The target is RsmD from Acidaminobacter, a methyltransferase that modifies a guanine in 16S ribosomal RNA.

Target sequence: MRVIAGSKRGLKLEALEGLETRPTTDRVKEALFNLIQFEIQGSKVLDLFGGSGALGIESLSRGAEHVVFVDQSRASARVIARNLERAKFQDAAKILTQDWMAALSQLENSEFDLVFVDPPYNAALETLVLEKLDLFNLLSEDAIVVIEHPASRALPETVSGYSFLKSRHYGITALSLYRRHMNDNSNLPG

The binder is an 87-residue minibinder, starting from this sequence: GEKMKKYYVRLVYEKNGKRYRVRVIIDATNVDDDDLALFRDAFEEYKDEAIEEGKSIEEIVDEILKFALEERGKIDYRFRLEIKELK

Computed backbone of the complex, before any changes:
Amino acid sequence: MRVIAGSKRGLKLEALEGLETRPTTDRVKEALFNLIQFEIQGSKVLDLFGGSGALGIESLSRGAEHVVFVDQSRASARVIARNLERAKFQDAAKILTQDWMAALSQLENSEFDLVFVDPPYNAALETLVLEKLDLFNLLSEDAIVVIEHPASRALPETVSGYSFLKSRHYGITALSLYRRHMNDNSNLPG
Amino acid sequence: GEKMKKYYVRLVYEKNGKRYRVRVIIDATNVDDDDLALFRDAFEEYKDEAIEEGKSIEEIVDEILKFALEERGKIDYRFRLEIKELK
Repeated sequence: MRVIAGSKRGLKLEALEGLETRPTTDRVKEALFNLIQFEIQGSKVLDLFGGSGALGIESLSRGAEHVVFVDQSRASARVIARNLERAKFQDAAKILTQDWMAALSQLENSEFDLVFVDPPYNAALETLVLEKLDLFNLLSEDAIVVIEHPASRALPETVSGYSFLKSRHYGITALSLYRRHMNDNSNLPG
Repeated sequence: GEKMKKYYVRLVYEKNGKRYRVRVIIDATNVDDDDLALFRDAFEEYKDEAIEEGKSIEEIVDEILKFALEERGKIDYRFRLEIKELK
């Protein structure tokens, strides 16, 4: 797989062993980053369930300020670290080799602008992750949360503290986007 | 009438050795992704020169929105800024 755009466009990334047969395609990644293209510059990014680091590294290539990667797998953490070194992004990233809940507790009061959530397929963690991001005060005002999930499982459009933005289907995979809102006066009188 | 929509563009700039991010919030009736991309790209090209000339970030955003939108006939919009220092 490769970095699609930005300062590291075309850089080849190492895939996590045993997962190279089911990657998020370059087309799905390109479509995702088109959806969020205006939110990336200067952003603080959390790549929760980081895998090979593809989404977080793409964010850095496109101008994100900093990425925290979380994955409890040591194998994933090593792949992420090697890919960060190849991209020369080590100084803009942090890797937490921890369970996602423990990592969120450790990150309390961080102000992430963009969060990628790709939990294990069989877990119904999507709304729990949204709740815990809010509980630990991890999101900046108007942050975007991107959830990758099976297309067969629709996610709720009503989640306290979030506005549902959209859902997009790419075969058996879906992306659902939520915006965190706190003191949002986005509908100003004309 | 046409319904106002909100658009968000996140940008970065440096002033006096400090780095800032600005979120530009645009209420408009006739704006698309090509317009927003033109605005973002023009801001990135122009920002450092305009800051050195002493312009405020609001003045810079206003001038570039005029270029990206009004000069192309898209005059029904307003904007506001949310600024935060990057540490």

The site on the target includes helix residues Gln37, Phe38 and Glu39, the strand residue Arg179, and loops bearing Gln41, Gly42, Ser43 and the acidic Glu65, Glu111, Asp113, Glu141 and Asp142. The binder meets it with three strands and its first helix.

Every structure here is modelled, and every statement about binding rests on a computed assessment of the interface, not on an experiment. Each round makes one edit to the incumbent, the best design up to that point.

## Round 1: binder position 80

What is the predicted binding outcome of R80L? No meaningful shift.

Neither the arginine nor the leucine makes lasting contact with the target from this spot on the third strand, which probably explains why losing the charge matters little. Elsewhere, binder Tyr8 settles against target Asp142 and binder Arg40 against target Phe38, to no clear benefit. The starting design remains the incumbent.

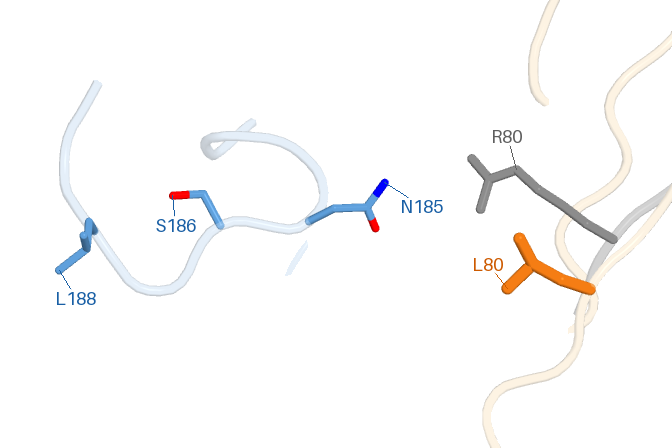
R80L near target Asn185, Ser186 and Leu188, with the old side chain gray, the new one orange and target residues blue. In every panel, a dashed line is a polar contact in that particular model; the text counts only contacts that most of the models share.

## Round 2: binder position 36

Would dropping L36E mean missing a better binder? No, predicted binding falls sharply.

Leu36, on the binder's first helix, lies against target Phe38. With glutamate there, the model cannot place the binder reliably, so there are no new contacts to read. A likely cause is that a charged group is costly to bury against an aromatic ring. Leucine stays.

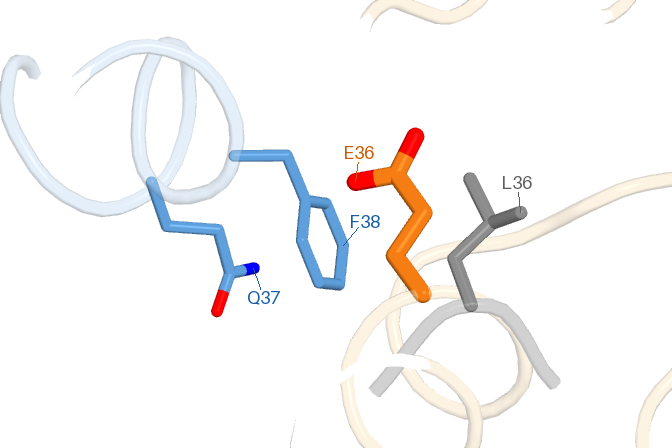
L36E with target Gln37 and Phe38.

## Round 3: binder position 6

Does K6A make predicted binding tighter, looser or the same? The same.

Lys6, on the first strand, has no persistent partner on the target, and neither does alanine, so trimming the side chain appears to cost nothing. Binder Tyr8 again reaches target Asp142. The edit is not kept.

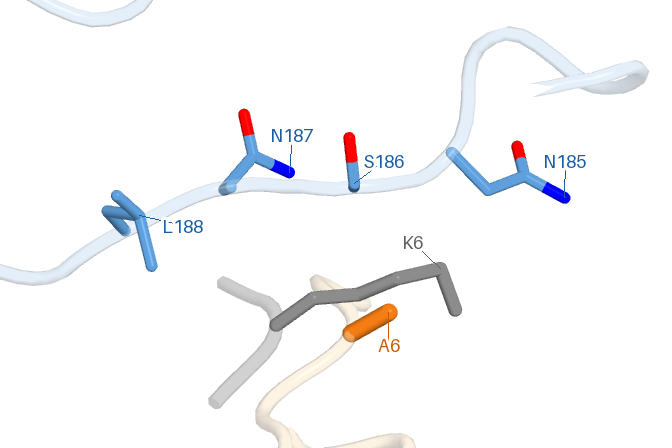
K6A near target Asn185, Ser186, Asn187 and Leu188.

## Round 4: binder position 27

Is the D27H variant predicted to be a stronger binder? No, it does about as well.

Neither aspartate nor histidine engages the target consistently from this second-strand position. Binder Tyr8 gains a hydrogen bond to target Asp142 while binder Arg23 loses its salt bridge to that residue, changes that may offset each other. The incumbent stands.

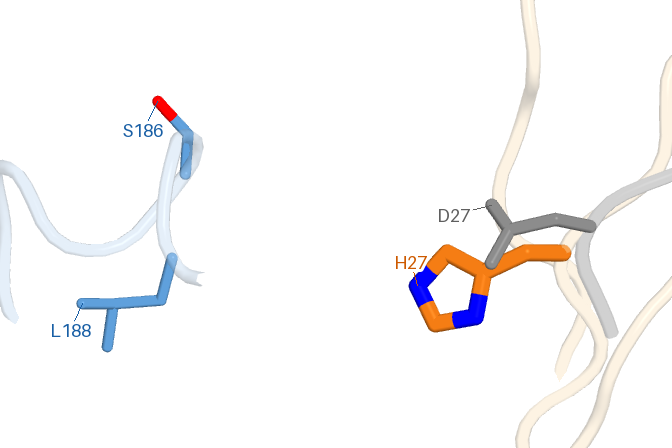
D27H near target Ser186 and Leu188.

## Round 5: binder position 44

What does E44K do to predicted binding? Nothing appreciable.

Glu44, on the first helix, only grazes target Gln41, and lysine finds no regular partner. A positive charge might seem suited to so acidic a site, but it probably needs a carboxylate within reach. The edit is set aside.

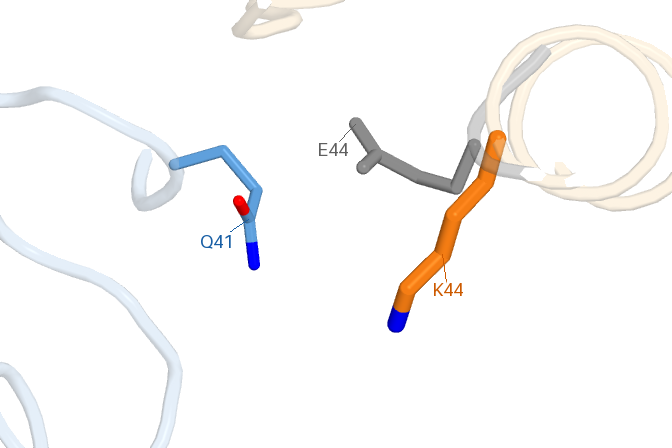
E44K with target Gln41.

## Round 6: binder position 21

Would leaving out R21Q mean passing up a better binder? Yes, it is predicted to bind better.

Arg21, on the second strand, forms a salt bridge with target Asp113. Glutamine hydrogen-bonds to the same aspartate and also to the backbone of target Gly42. Meanwhile binder Arg10 gains contact with target Ser43, and binder Arg23 loses its bridge to target Asp142.

Arg10 already pairs with Asp113, so a second arginine may be redundant, whereas a shorter, neutral amide can fit the loop as well. The R21Q design becomes the incumbent.

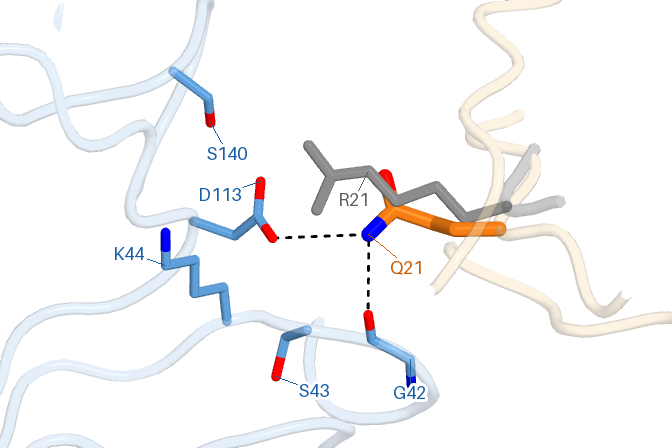
R21Q with target Gly42, Ser43, Lys44, Asp113 and Ser140.

## Round 7: binder position 27

Is predicted binding tighter, looser or unchanged with D27I? Essentially unchanged.

Isoleucine rests against target Leu188, where aspartate has no dependable contact, while binder Arg40 loses its hydrogen bond to target Gln37. Leu188 lies near the end of the target chain, and covering it may be worth little. Aspartate is retained.

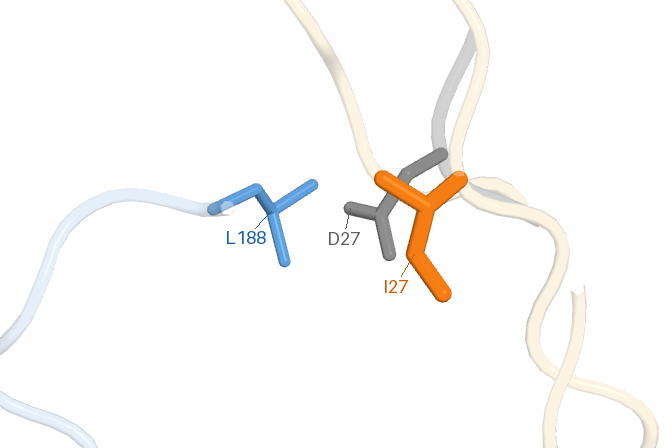
D27I with target Leu188.

## Round 8: binder position 36

Does L36F give a stronger binder in the model? No, a weaker one.

Phenylalanine touches target Phe38 just as leucine does, and binder Arg23 even regains its bridge to target Asp142, so the contacts do not explain the decline. Taken with the glutamate result, it suggests that shape matters here as well as hydrophobicity, with a rigid ring fitting less well. Leucine stays.

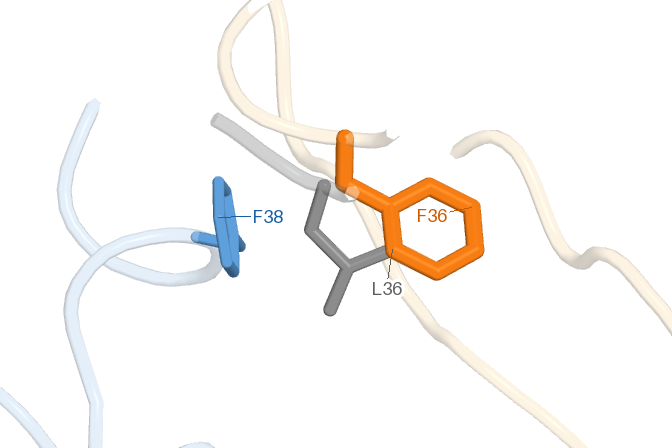
L36F with target Phe38.

## Round 9: binder position 10

What is the expected effect of R10Q on binding? A reduction.

Arg10, on the first strand, hydrogen-bonds to the backbone of target Phe38 and Glu39, touches Gln41 and Ser43, and forms salt bridges with Glu39 and Asp113. Glutamine preserves the backbone bonds and adds hydrogen bonds to Ser43 and the Gln41 backbone, but cannot make the salt bridges.

Binder Gln21 also loses its bond to target Asp113, which binder Arg23 now pairs with. The new bonds apparently cannot replace a charge placed between acidic residues, and the edit is discarded.

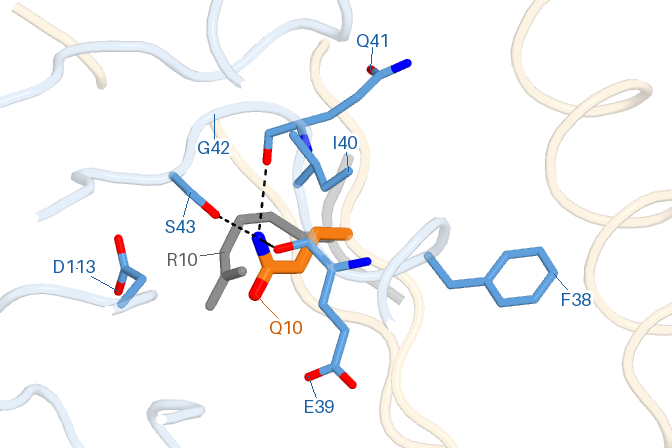
R10Q with target Phe38, Glu39, Ile40, Gln41, Gly42, Ser43 and Asp113.

## Round 10: binder position 86

Would skipping L86M mean missing a better binder? No, predicted binding declines.

From the loop at the binder's end, both leucine and methionine lean on target Glu65. The visible loss is elsewhere, in the hydrogen bond from binder Gln21 to target Asp113. The more flexible methionine may seat this edge less firmly, though the link is uncertain. The incumbent holds.

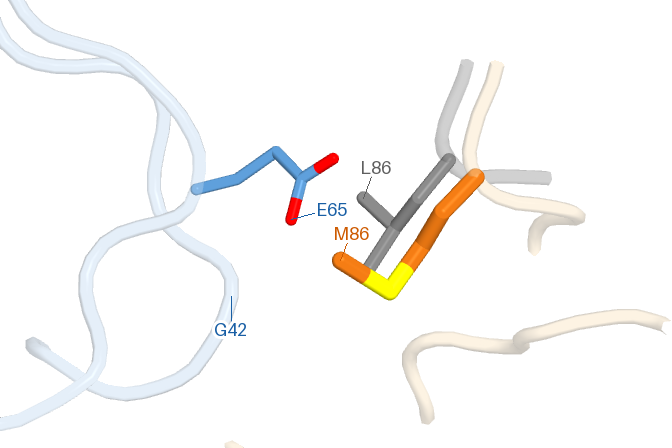
L86M with target Gly42 and Glu65.

## Round 11: binder position 23

Does R23M tighten predicted binding, loosen it or leave it alone? It leaves it about the same.

In the incumbent, Arg23 reaches from the second strand to hydrogen-bond with the backbone of target Glu141. Methionine gives that up and merely brushes target Glu39. The salt bridge from binder Arg10 to Glu39 also goes, as does the bond from binder Arg40 to target Gln37. These seem to be dispensable here, but with no gain the edit is not adopted.

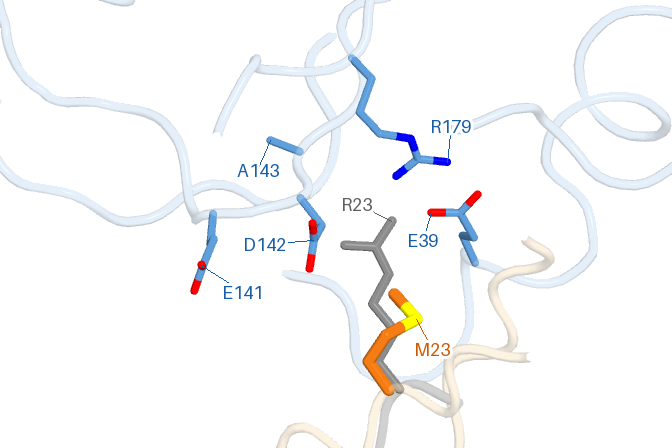
R23M with target Glu39, Glu141, Asp142, Ala143 and Arg179.

## Round 12: binder position 23

Is the R23T variant expected to bind more strongly? No, more weakly.

Threonine loses the Glu141 bond and makes no sustained contact of its own. Binder Arg10 loses its salt bridge and backbone hydrogen bond to target Glu39, plus its contact with Gln41, although binder Gln21 gains contacts along the target's Gln41–Gly42 loop.

Since methionine is tolerated, lost charge alone is an unlikely cause. A long side chain may help support the neighbouring Arg10 in a way that short, branched threonine cannot. Arginine remains.

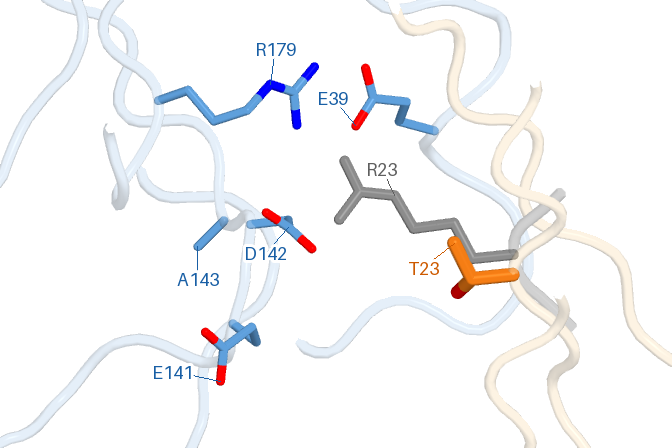
R23T with target Glu39, Glu141, Asp142, Ala143 and Arg179.

## Round 13: binder position 22

How does predicted binding respond to V22L? It improves.

Neither valine nor leucine has a stable contact with the target from this second-strand position, but the adjacent binder Arg23 recovers its salt bridge with target Asp142. That bridge has come and gone without tracking the outcomes, so it is an incomplete explanation. Leucine may fill the binder's interior better and steady the strand. V22L joins R21Q in the incumbent.

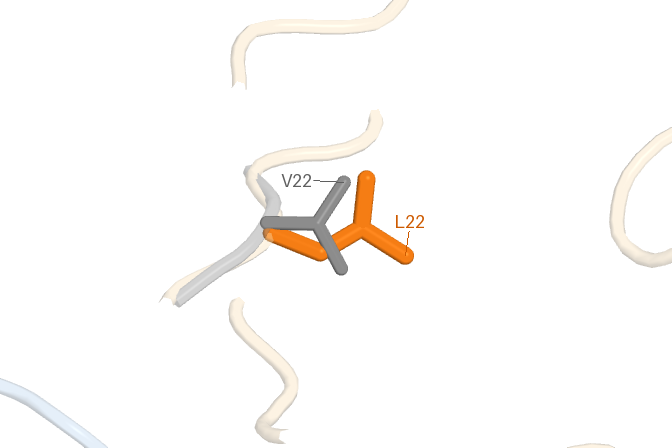
V22L, with no target residue close enough to be drawn.

## Round 14: binder position 10

Would omitting R10H cost us a better binder? No, it is predicted to bind less well.

Histidine keeps arginine's bonds to the backbone of target Phe38 and Glu39 and adds a hydrogen bond to Ser43. Being shorter and mostly uncharged, however, it forms no salt bridge with Glu39 or Asp113, and binder Gln21 again lets go of Asp113. The parallel with glutamine points to arginine's charge and reach as what matters. The edit is dropped.

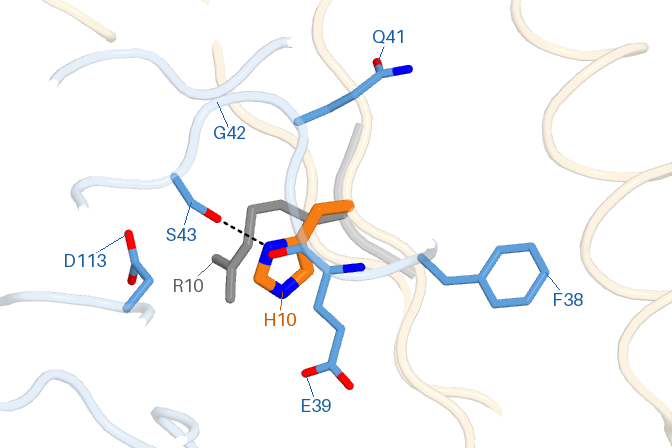
R10H with target Phe38, Glu39, Gln41, Gly42, Ser43 and Asp113.

## Round 15: binder position 82

Is modelled binding tighter, looser or the same with E82K? Tighter.

Glu82, on the third strand, puts a negative charge close to target Glu141. Lysine lies against that glutamate and forms a salt bridge with it. Turning repulsion into attraction is the likely source of the gain, and the edit is carried forward.

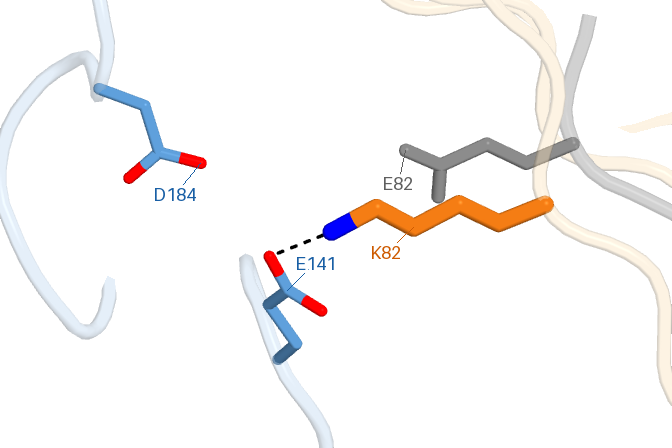
E82K with target Glu141 and Asp184.

## What this target wants

The best design combines R21Q, V22L and E82K. It is predicted to bind far better than the starting design, and its interface is modelled with confidence.

Final sequence: GEKMKKYYVRLVYEKNGKRYQLRVIIDATNVDDDDLALFRDAFEEYKDEAIEEGKSIEEIVDEILKFALEERGKIDYRFRLKIKELK

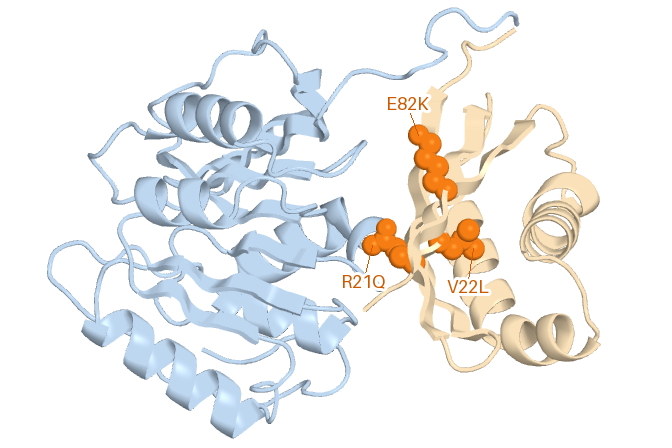
The final complex, with the target pale blue, the binder pale orange and the side chains that differ from the start as orange spheres.

The predictions favor a snug hydrophobic contact at target Phe38, made by binder Leu36 alongside Asp33, Ala37 and Arg40. Both glutamate and phenylalanine are best avoided at position 36.

They also favor positive charges with specific acidic partners: binder Arg10 with target Glu39 and Asp113, and binder Lys82 with target Glu141. Binder Arg19 and Lys84 pair with target Glu65 and Glu111, though neither is tested by an edit. Extra charge is not always useful, since binder position 21 does better with a glutamine that links target Gly42 and Asp113.

Elsewhere on the binder, the predictions prefer leucine at 22 and 86 and a long side chain at 23, while the edits tried at 6, 27, 44 and 80 make little difference. They argue against a shorter, neutral residue at 10, threonine at 23 and a negative charge facing target Glu141.